# A minibinder on the surface of a Maf-like protein

The binder covers a largely hydrophobic surface of a eumetazoan Maf-like protein, where helices near the target's N-terminus meet a set of strands and charged residues line the rim. It is an 89-residue minibinder that reaches this surface with its first strand and two helices. All structures and binding changes described here are computed predictions, not experimental observations.

Target sequence: MLQPVMHILKQKTIILASGSPRRKELIENIGLKVILCPSLFEENLDPKSFDSFSAFVEETALQKVLEVEKRLLSEGKKPDVVIGADTMVALGTEMFGKPTSEAEAFTMLSRLSGRGHTVYTGVVIKTDDKIVKFTEKTNVFFGNVDDEQIKGYIATGEPM

Starting binder: DRPMSYEANGYTITVELEEDEKNPGSRTLRIYVRAPGETTRTRVLEVRNFNRARDLSKAAAALMRLKDRGILSDDDVILLFFGKVFLTQ

Predicted starting complex, target first:
């Protein structure tokens, strides 16, 4: 069914520069091997300098890909395809990144409780000389929850 | 969802996933090609009520036909397949 494209893809070294279990699973489910190489890019881009949330997450994803590509090349490795992503949560015009602590996760979830919000995920796919970028947008409704339910959810590790 | 254009060998490739006005939640996948120096693009694939599990092979086949015509390289097929068809929701 996918065999012509699969012949091309199976000959390539595919690097996933972000920790997206869903993307890893999707790629592996069609029979491809993917190598995880989490990016070391320190996310210091100013969201206010971008025309849109999509442009921001796409540029952050690009910087993650570029860091991994450069580092692997410096180690004598040659990635054929590098895939990176960056995720942001928007509530109106306000944005949140991934929480860096359980306290930050609690604050974020408390603010999202009972509200609709939009998850923006920028994805970048790079070969030697070409790049594709896109943004996934998902509208999410997080039902009303109290402090104990939020604490319990954080204890599962799912928000991190 | 906004159209995303892609350049290969002087050609412009556009992949569009557009919601049906009369049937919300149903989307149509379209792939277009514009030859170098032309202002008009040609549609090379249309899949109404696009379902990724059912229709991924149709999109892959369209990209491979463009490769067979010398329009797309292997890397172009990889980038369009992953970036415009497979990893999009």
């Amino acid at each position: 069914m996918l065999q012509p494209v699969m012949h091309i893809l199976k000959q390539k070294t595919i690097i996933l520069a972000s920790g997206s279990p869903r993307r890893k699973e999707l790629i592996e489910n069609i029979g491809l091997k993917v190598i995880l190489c989490p990016s070391l890019f320190e996310e210091n881009l100013d969201p206010k300098s971008f025309d849109s949330f999509s442009a921001f997450v796409e540029e952050t994803a690009l910087q993650k890909v570029l860091e991994v590509e450069k580092r692997l090349l410096s180690e004598g490795k040659k990635p054929d395809v590098v895939i990176g992503a960056d995720t942001m949560v928007a509530l109106g015009t306000e944005m949140f990144g991934k929480p860096t602590s359980e306290a930050e996760a609690f604050t974020m979830l408390s603010r999202l409780s009972g509200r609709g919000h939009t998850v923006y995920t920028g994805v970048v796919i790079k070969t030697d000389d070409k790049i594709v970028k896109f943004t996934e947008k998902t509208n999410v409704f997080f039902g009303n929850v109290d402090d104990e339910q939020i604490k319990g959810y954080i204890a599962t590790g799912e928000p991190m | 969802d906004r159209p995303m254009s892609y350049e290969a060998n002087g050609y412009t490739i556009t992949v569009e996933l557009e919601e049906d006005e009369k049937n919300p939640g149903s989307r149509t996948l379209r792939i277009y090609v514009r030859a170098p120096g032309e202002t008009t693009r040609t549609r090379v694939l249309e899949v109404r009520n696009f379902n990724r599990a059912r229709d991924l092979s149709k999109a892959a086949a369209a990209l491979m036909r463009l490769k067979d015509r010398g329009i797309l390289s292997d890397d172009d097929v990889i980038l369009l397949f992953f970036g415009k068809v497979f990893l999009t929701q």

Each mutant is made from the current lead, initially the starting binder. Replacements always refer to binder positions.

## The second helix and the first strand

D75Y replaces an aspartate in the second helix that forms a salt bridge with target Lys12 and touches Thr127. Predicted affinity is lower. The tyrosine touches both residues and hydrogen-bonds to target Asp80, which may not repay the lost charge pairing.

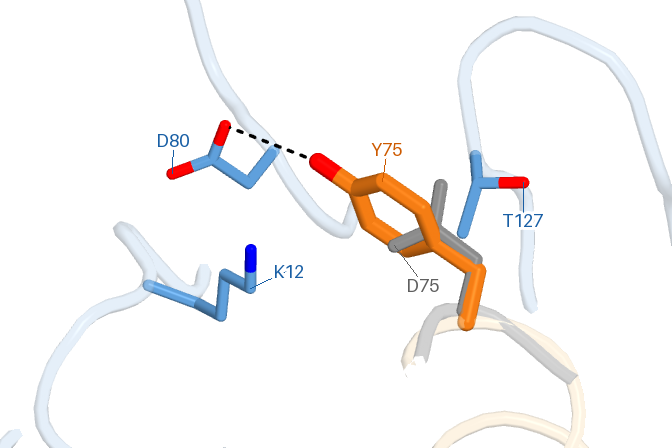
D75Y, with the old side chain in gray, the new one in orange, and target Lys12, Asp80 and Thr127 in blue. Each close-up shows one of several predicted models, with close polar atoms joined by dashes; some don't hold up in repeat predictions, and the text doesn't count them.

The next mutant combines R2G, K67L and L79F. Arg2 pairs with target Glu58, Lys67 touches target Ile8, and Leu79 rests against target Ile125, Thr127, Lys130 and Val132. It comes out far behind in the prediction. Gly2 has no stable contact and Leu67 only grazes its partner, while Phe79 keeps the leucine's neighbors. Lost contacts or added bulk could be responsible.

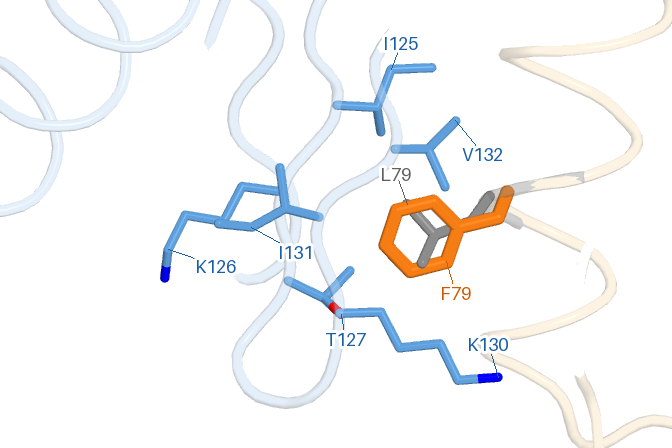
L79F beside target Ile125, Thr127, Lys130 and Val132.

P3S replaces a first-strand proline with no stable target contact. The calculation favors this mutant, and it becomes the current lead. Ser3 only brushes target Phe134, but binder Arg2 now lies against target Glu136. Removing proline frees a backbone NH and may let the strand settle more naturally.

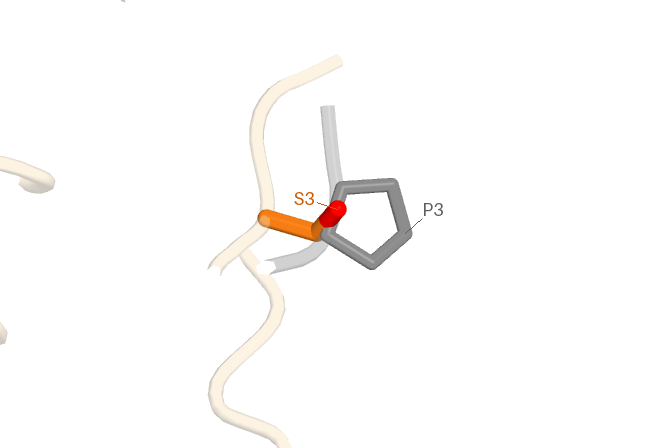
P3S, with the old binder laid onto the new pose and no target residue close enough to draw.

R2E, M64L and L79Y come together. Arg2 bonds with target Glu136 and Thr138, Met64 in the first helix touches target Pro4, Val5 and Ile8, and Leu79 lies across the target stretch from Ile125 to Val132. Predicted affinity is far lower, and no reliable binding arrangement emerges. Repulsion between Glu2 and target Glu136 is one possible cause among several.

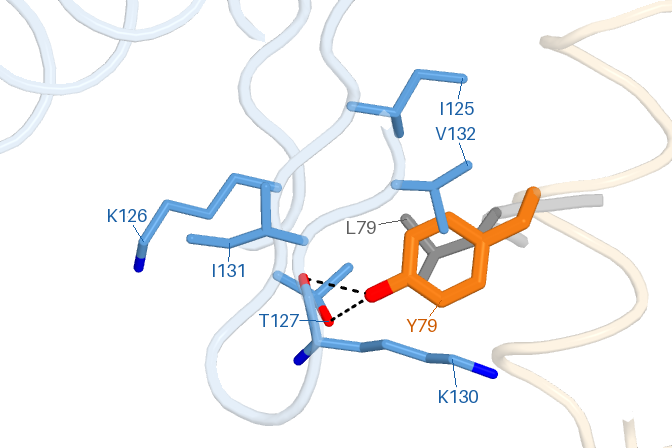
L79Y with target Ile125, Thr127, Lys130 and Val132.

## Around the hydrophobic center

F86I alters a second-helix ring that contacts target Arg23, Leu26, Ile27, Ile83 and Val123. The mutant is strongly disfavored by the calculation. Ile86 touches only target Val123 and Phe134, suggesting that, in this background, nothing makes up for the lost reach toward the target helix.

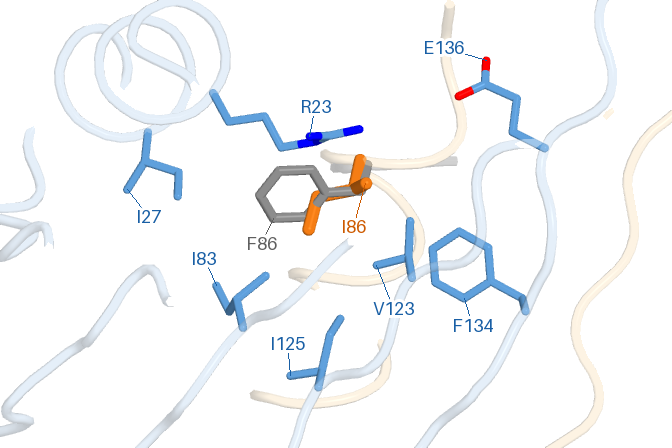
F86I among target Arg23, Ile27, Ile83, Val123 and Phe134.

In the same helix, F81W replaces a ring lying against target Val5, Leu9 and Ile30. Predicted affinity is much lower. Trp81 keeps the first two contacts, but both it and binder Leu56 lose target Ile30. The larger indole probably fits this spot less well.

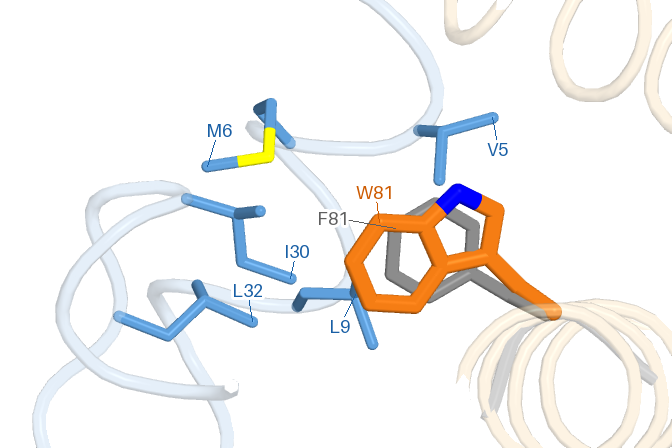
F81W near target Val5, Leu9 and Ile30.

M64W, I78Y and F82Y change a hydrophobic cluster. Met64 covers target Pro4, Val5 and Ile8; Ile78 meets target Ile8, Leu9, Lys12 and Val81; and Phe82 sits among target Leu9, Ile14, Ile27, Leu32, Val81, Ile83 and Ile125. In the prediction this mutant falls far behind, without a dependable placement on the target. Crowding and buried hydroxyl groups are plausible causes, though the replacements cannot be judged separately.

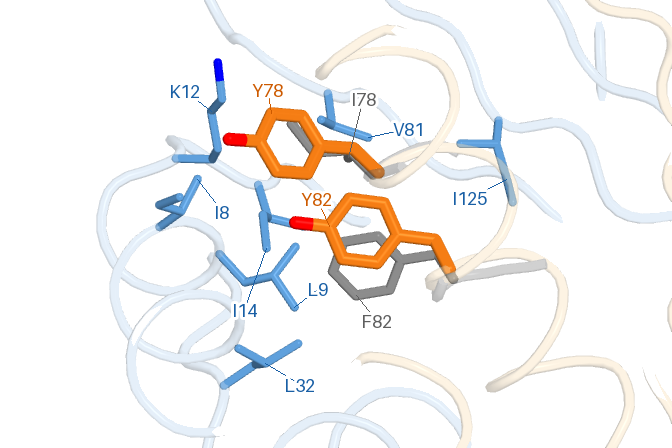
F82Y and I78Y with target Ile8, Leu9, Lys12, Ile14 and Val81.

K84T replaces a second-helix lysine that has no lasting target contact in the current lead. Predicted affinity is higher, so K84T is carried forward with P3S. Thr84 also makes no lasting contact. Elsewhere, binder Lys67 gains contact with target Ile8 while binder Leu56 and Asp76 lose some packing. These shifts do not clearly explain the gain.

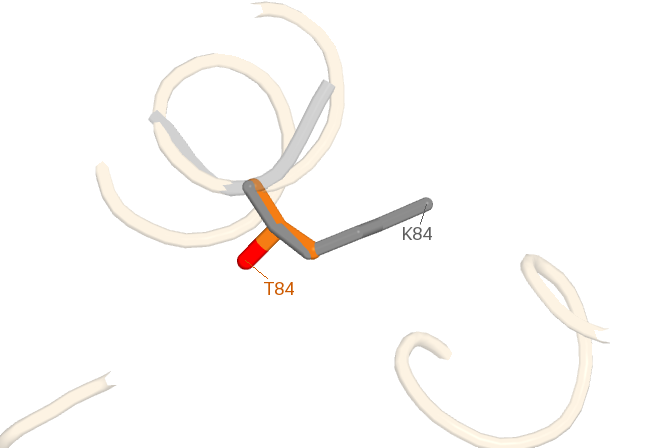
K84T, with no target residue near enough to draw.

## The target's strands and the adjoining pocket

M4V shortens a first-strand methionine that touches target Val132 and Phe134. Predicted affinity is essentially unchanged, and the current lead stays. Val4 retains only target Phe134, so the other contact appears dispensable here.

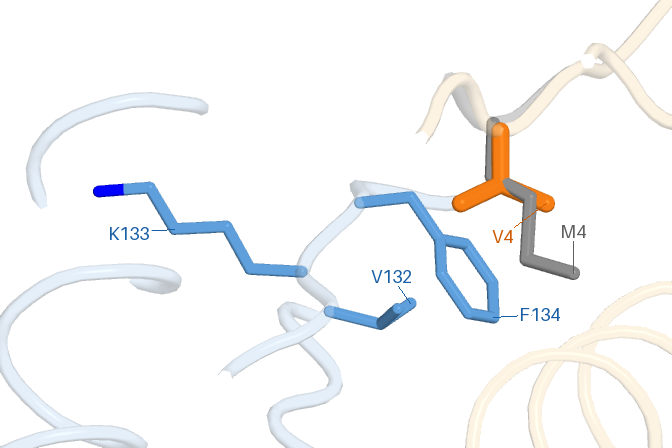
M4V beside target Val132, Lys133 and Phe134.

F82L replaces the ring in the target pocket lined by Leu9, Ile14, Ile83, Ile125 and their neighbors. The mutant comes out about level in the prediction and is not kept. Leu82 reaches only target Leu9 and Ile125, while binder Val85 picks up target Ile30. A smaller hydrophobic residue may suffice when its surroundings adjust.

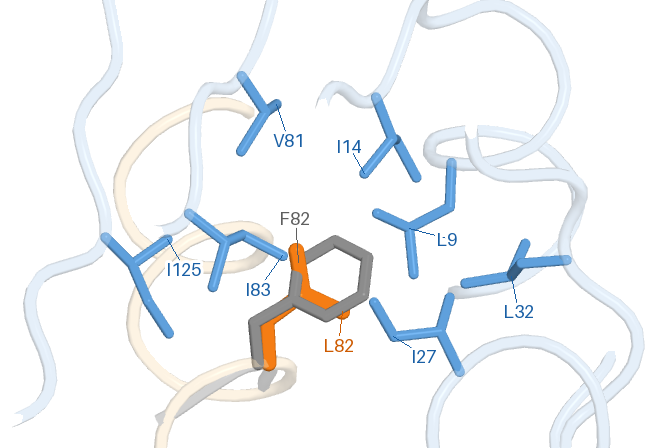
F82L among target Leu9, Ile14, Ile83 and Ile125.

L79A trims the leucine spanning target Ile125 to Thr127 and Lys130 to Val132. The calculation disfavors it. Alanine only skims target Ile125, Thr127 and Val132, probably leaving this patch poorly covered.

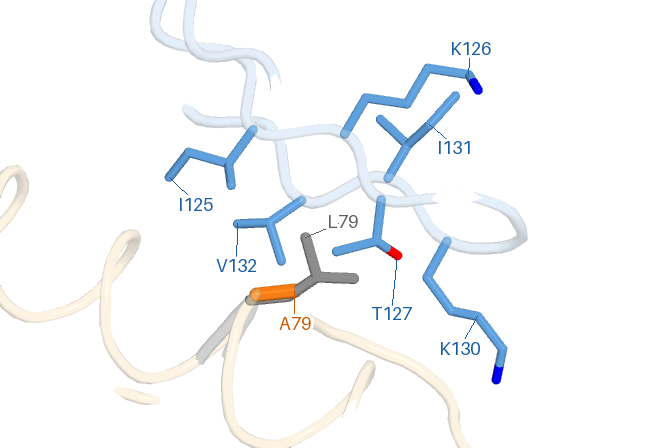
L79A facing target Ile125, Thr127 and Val132.

D76Y replaces a second-helix aspartate that forms a salt bridge with target Lys130. This mutant comes out far behind in the prediction. Tyr76 rests against the lysine, and binder Asp75 takes over the salt bridge. The substitute pairing apparently cannot match an acid at position 76.

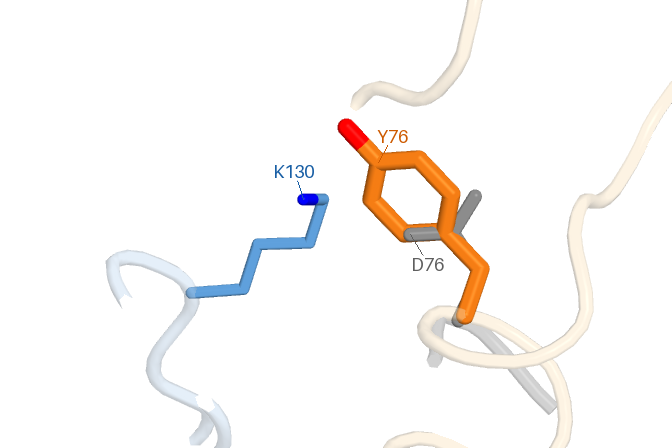
D76Y next to target Lys130.

M4K returns to the methionine over target Val132 and Phe134. Predicted affinity is lower. Lys4 keeps target Phe134 and hydrogen-bonds to the backbone of target Lys133, but binder Arg2 and Leu79 each lose some packing. Since valine is tolerated, the cost may come from placing a positive charge on this patch.

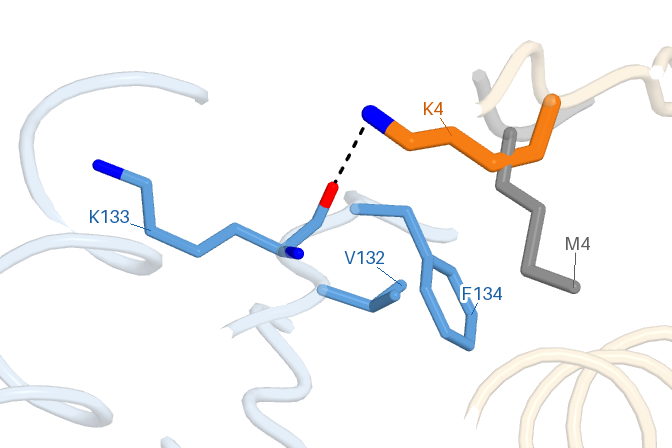
M4K beside target Val132, Lys133 and Phe134.

F82K puts lysine in place of the ring between target Leu9, Ile14, Ile83 and Ile125. It is heavily disfavored by the calculation, which finds no trustworthy bound arrangement. Burying a charge among hydrocarbon side chains is the likely penalty.

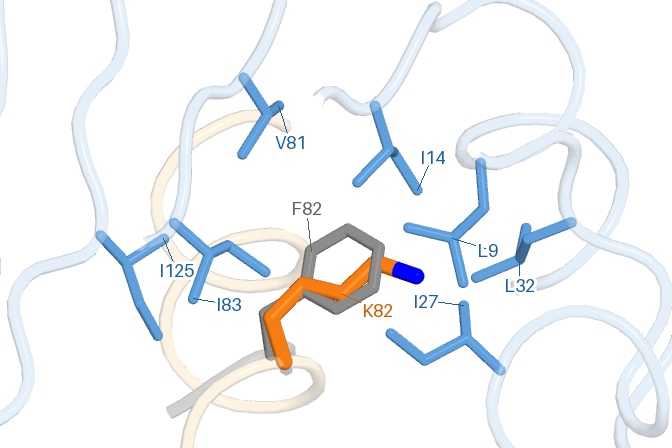
F82K with target Leu9, Ile14, Ile83 and Ile125.

F82W exchanges that same pocket phenylalanine for tryptophan. The mutant comes out behind in the prediction. Trp82 keeps most of the pocket contacts and adds target Val34, but it and binder Ile78 lose target Val81, and binder Met64 loses target Val5. The larger ring may push its neighbors out of position.

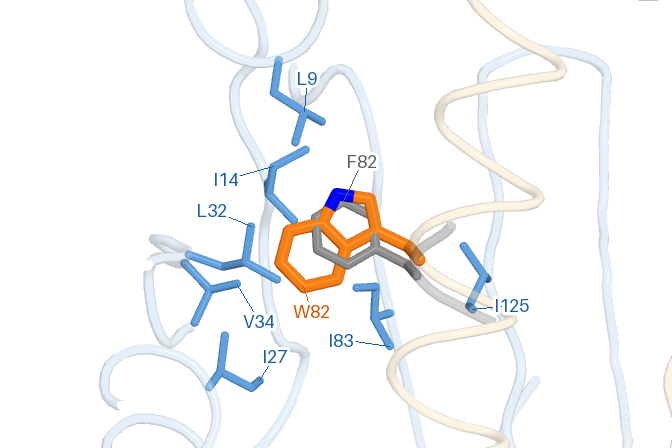
F82W among target Leu9, Ile14, Leu32, Val34 and Ile125.

## Across the binding face

R2K, I78L and L79Q are combined next. Arg2 pairs with target Glu136, Ile78 touches target Ile8, Leu9, Lys12 and Val81, and Leu79 covers the patch around target Ile125 and Val132. Predicted affinity is far lower. Lys2 scarcely reaches its partner, Leu78 loses target Ile8, and Gln79 hydrogen-bonds to target Thr127 and the backbone of Ile125 and Lys130. Those bonds may not repay stripping water from an amide, though any of the replacements could contribute.

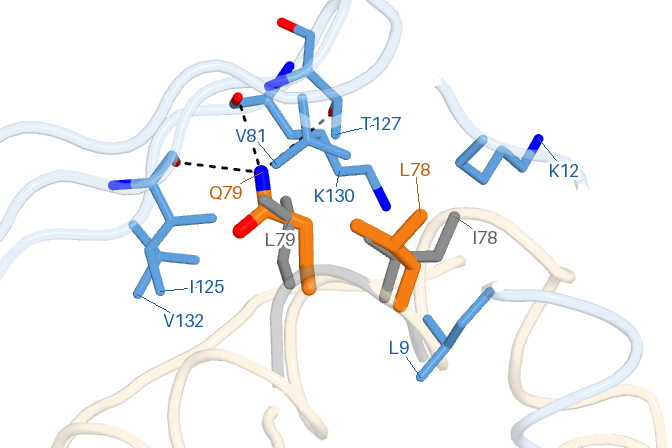
L79Q and I78L with target Leu9, Lys12, Ile125, Thr127 and Lys130.

Another mutant joins R2K, F86I and L87F. Arg2 pairs with target Glu136, Phe86 spans from target Arg23, Leu26 and Ile27 to Ile83 and Val123, and Leu87 touches target Phe134. The calculation strongly disfavors it. Lys2 keeps the salt bridge and Phe87 keeps its neighbor, while Ile86 again meets only target Val123 and Phe134. The accompanying replacements apparently fail to offset the lost ring contacts.

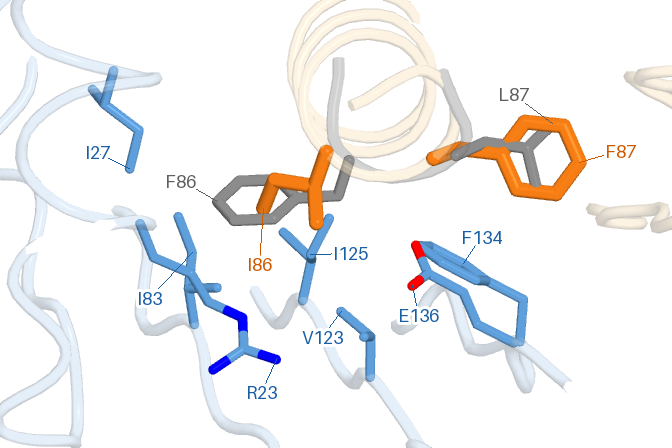
F86I and L87F near target Arg23, Ile27, Val123 and Phe134.

A60S, A62V and F86I involve both binder helices. In the first, Ala60 touches target Val5 and Ala62 has no stable contact; in the second, Phe86 spans from the target's Arg23 helix to Ile83 and Val123. The mutant comes out ahead in the prediction and becomes the current lead. Ser60 still touches target Val5, Val62 gains no partner, and Ile86 meets target Val123 and Phe134 as before. Binder Leu56 gains target Leu2 and binder Asp75 hydrogen-bonds to target Thr127, while binder Arg2 loses its salt bridge. The first-helix replacements may reseat the binder so that isoleucine suits it, but neither is tested alone.

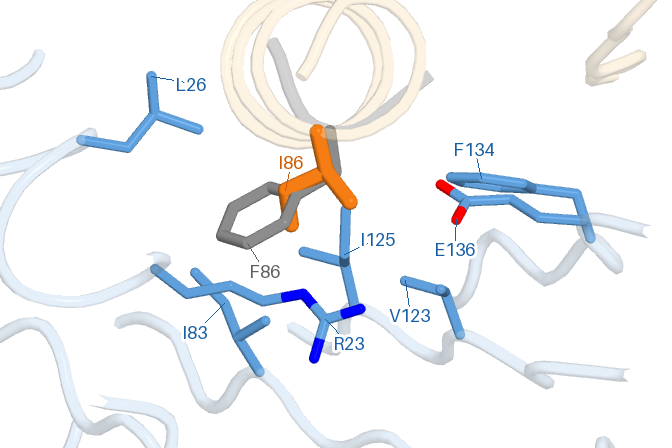
F86I among target Arg23, Leu26, Ile83, Val123 and Phe134.

## The whole interface

The best design overall carries P3S, A60S, A62V, K84T and F86I, and its predicted affinity is far higher than the starting binder's.

Final binder: DRSMSYEANGYTITVELEEDEKNPGSRTLRIYVRAPGETTRTRVLEVRNFNRARDLSKASAVLMRLKDRGILSDDDVILLFFGTVILTQ

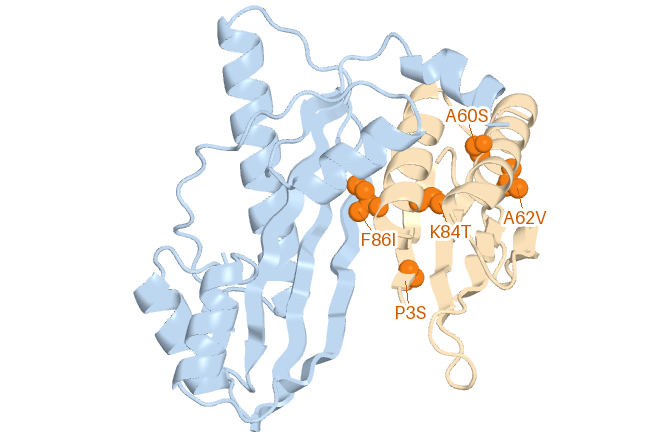
The final complex, with the target in pale blue, the binder in pale orange and side chains that differ from the start as orange spheres.

The predictions favor a binder whose second helix carries the interface with closely fitted hydrophobic residues: Ile78, Leu79, Phe81, and phenylalanine or leucine at 82. Binder Met64 adds cover on the target's N-terminal helix, and methionine or valine at 4 covers target Phe134. At the rim, the calculation prefers aspartate to tyrosine at binder positions 75 and 76, especially at 76, opposite target Lys130.

The predicted gains involve binder positions with little direct contact: serine at 3, threonine at 84, and Ser60 with Val62, the only tested company in which Ile86 is favored over phenylalanine. The predictions argue against tryptophan at 81 or 82, lysine at 4 or 82, and cutting Leu79 back to alanine. They also caution against trading hydrophobic packing or a salt bridge simply to add a hydrogen bond.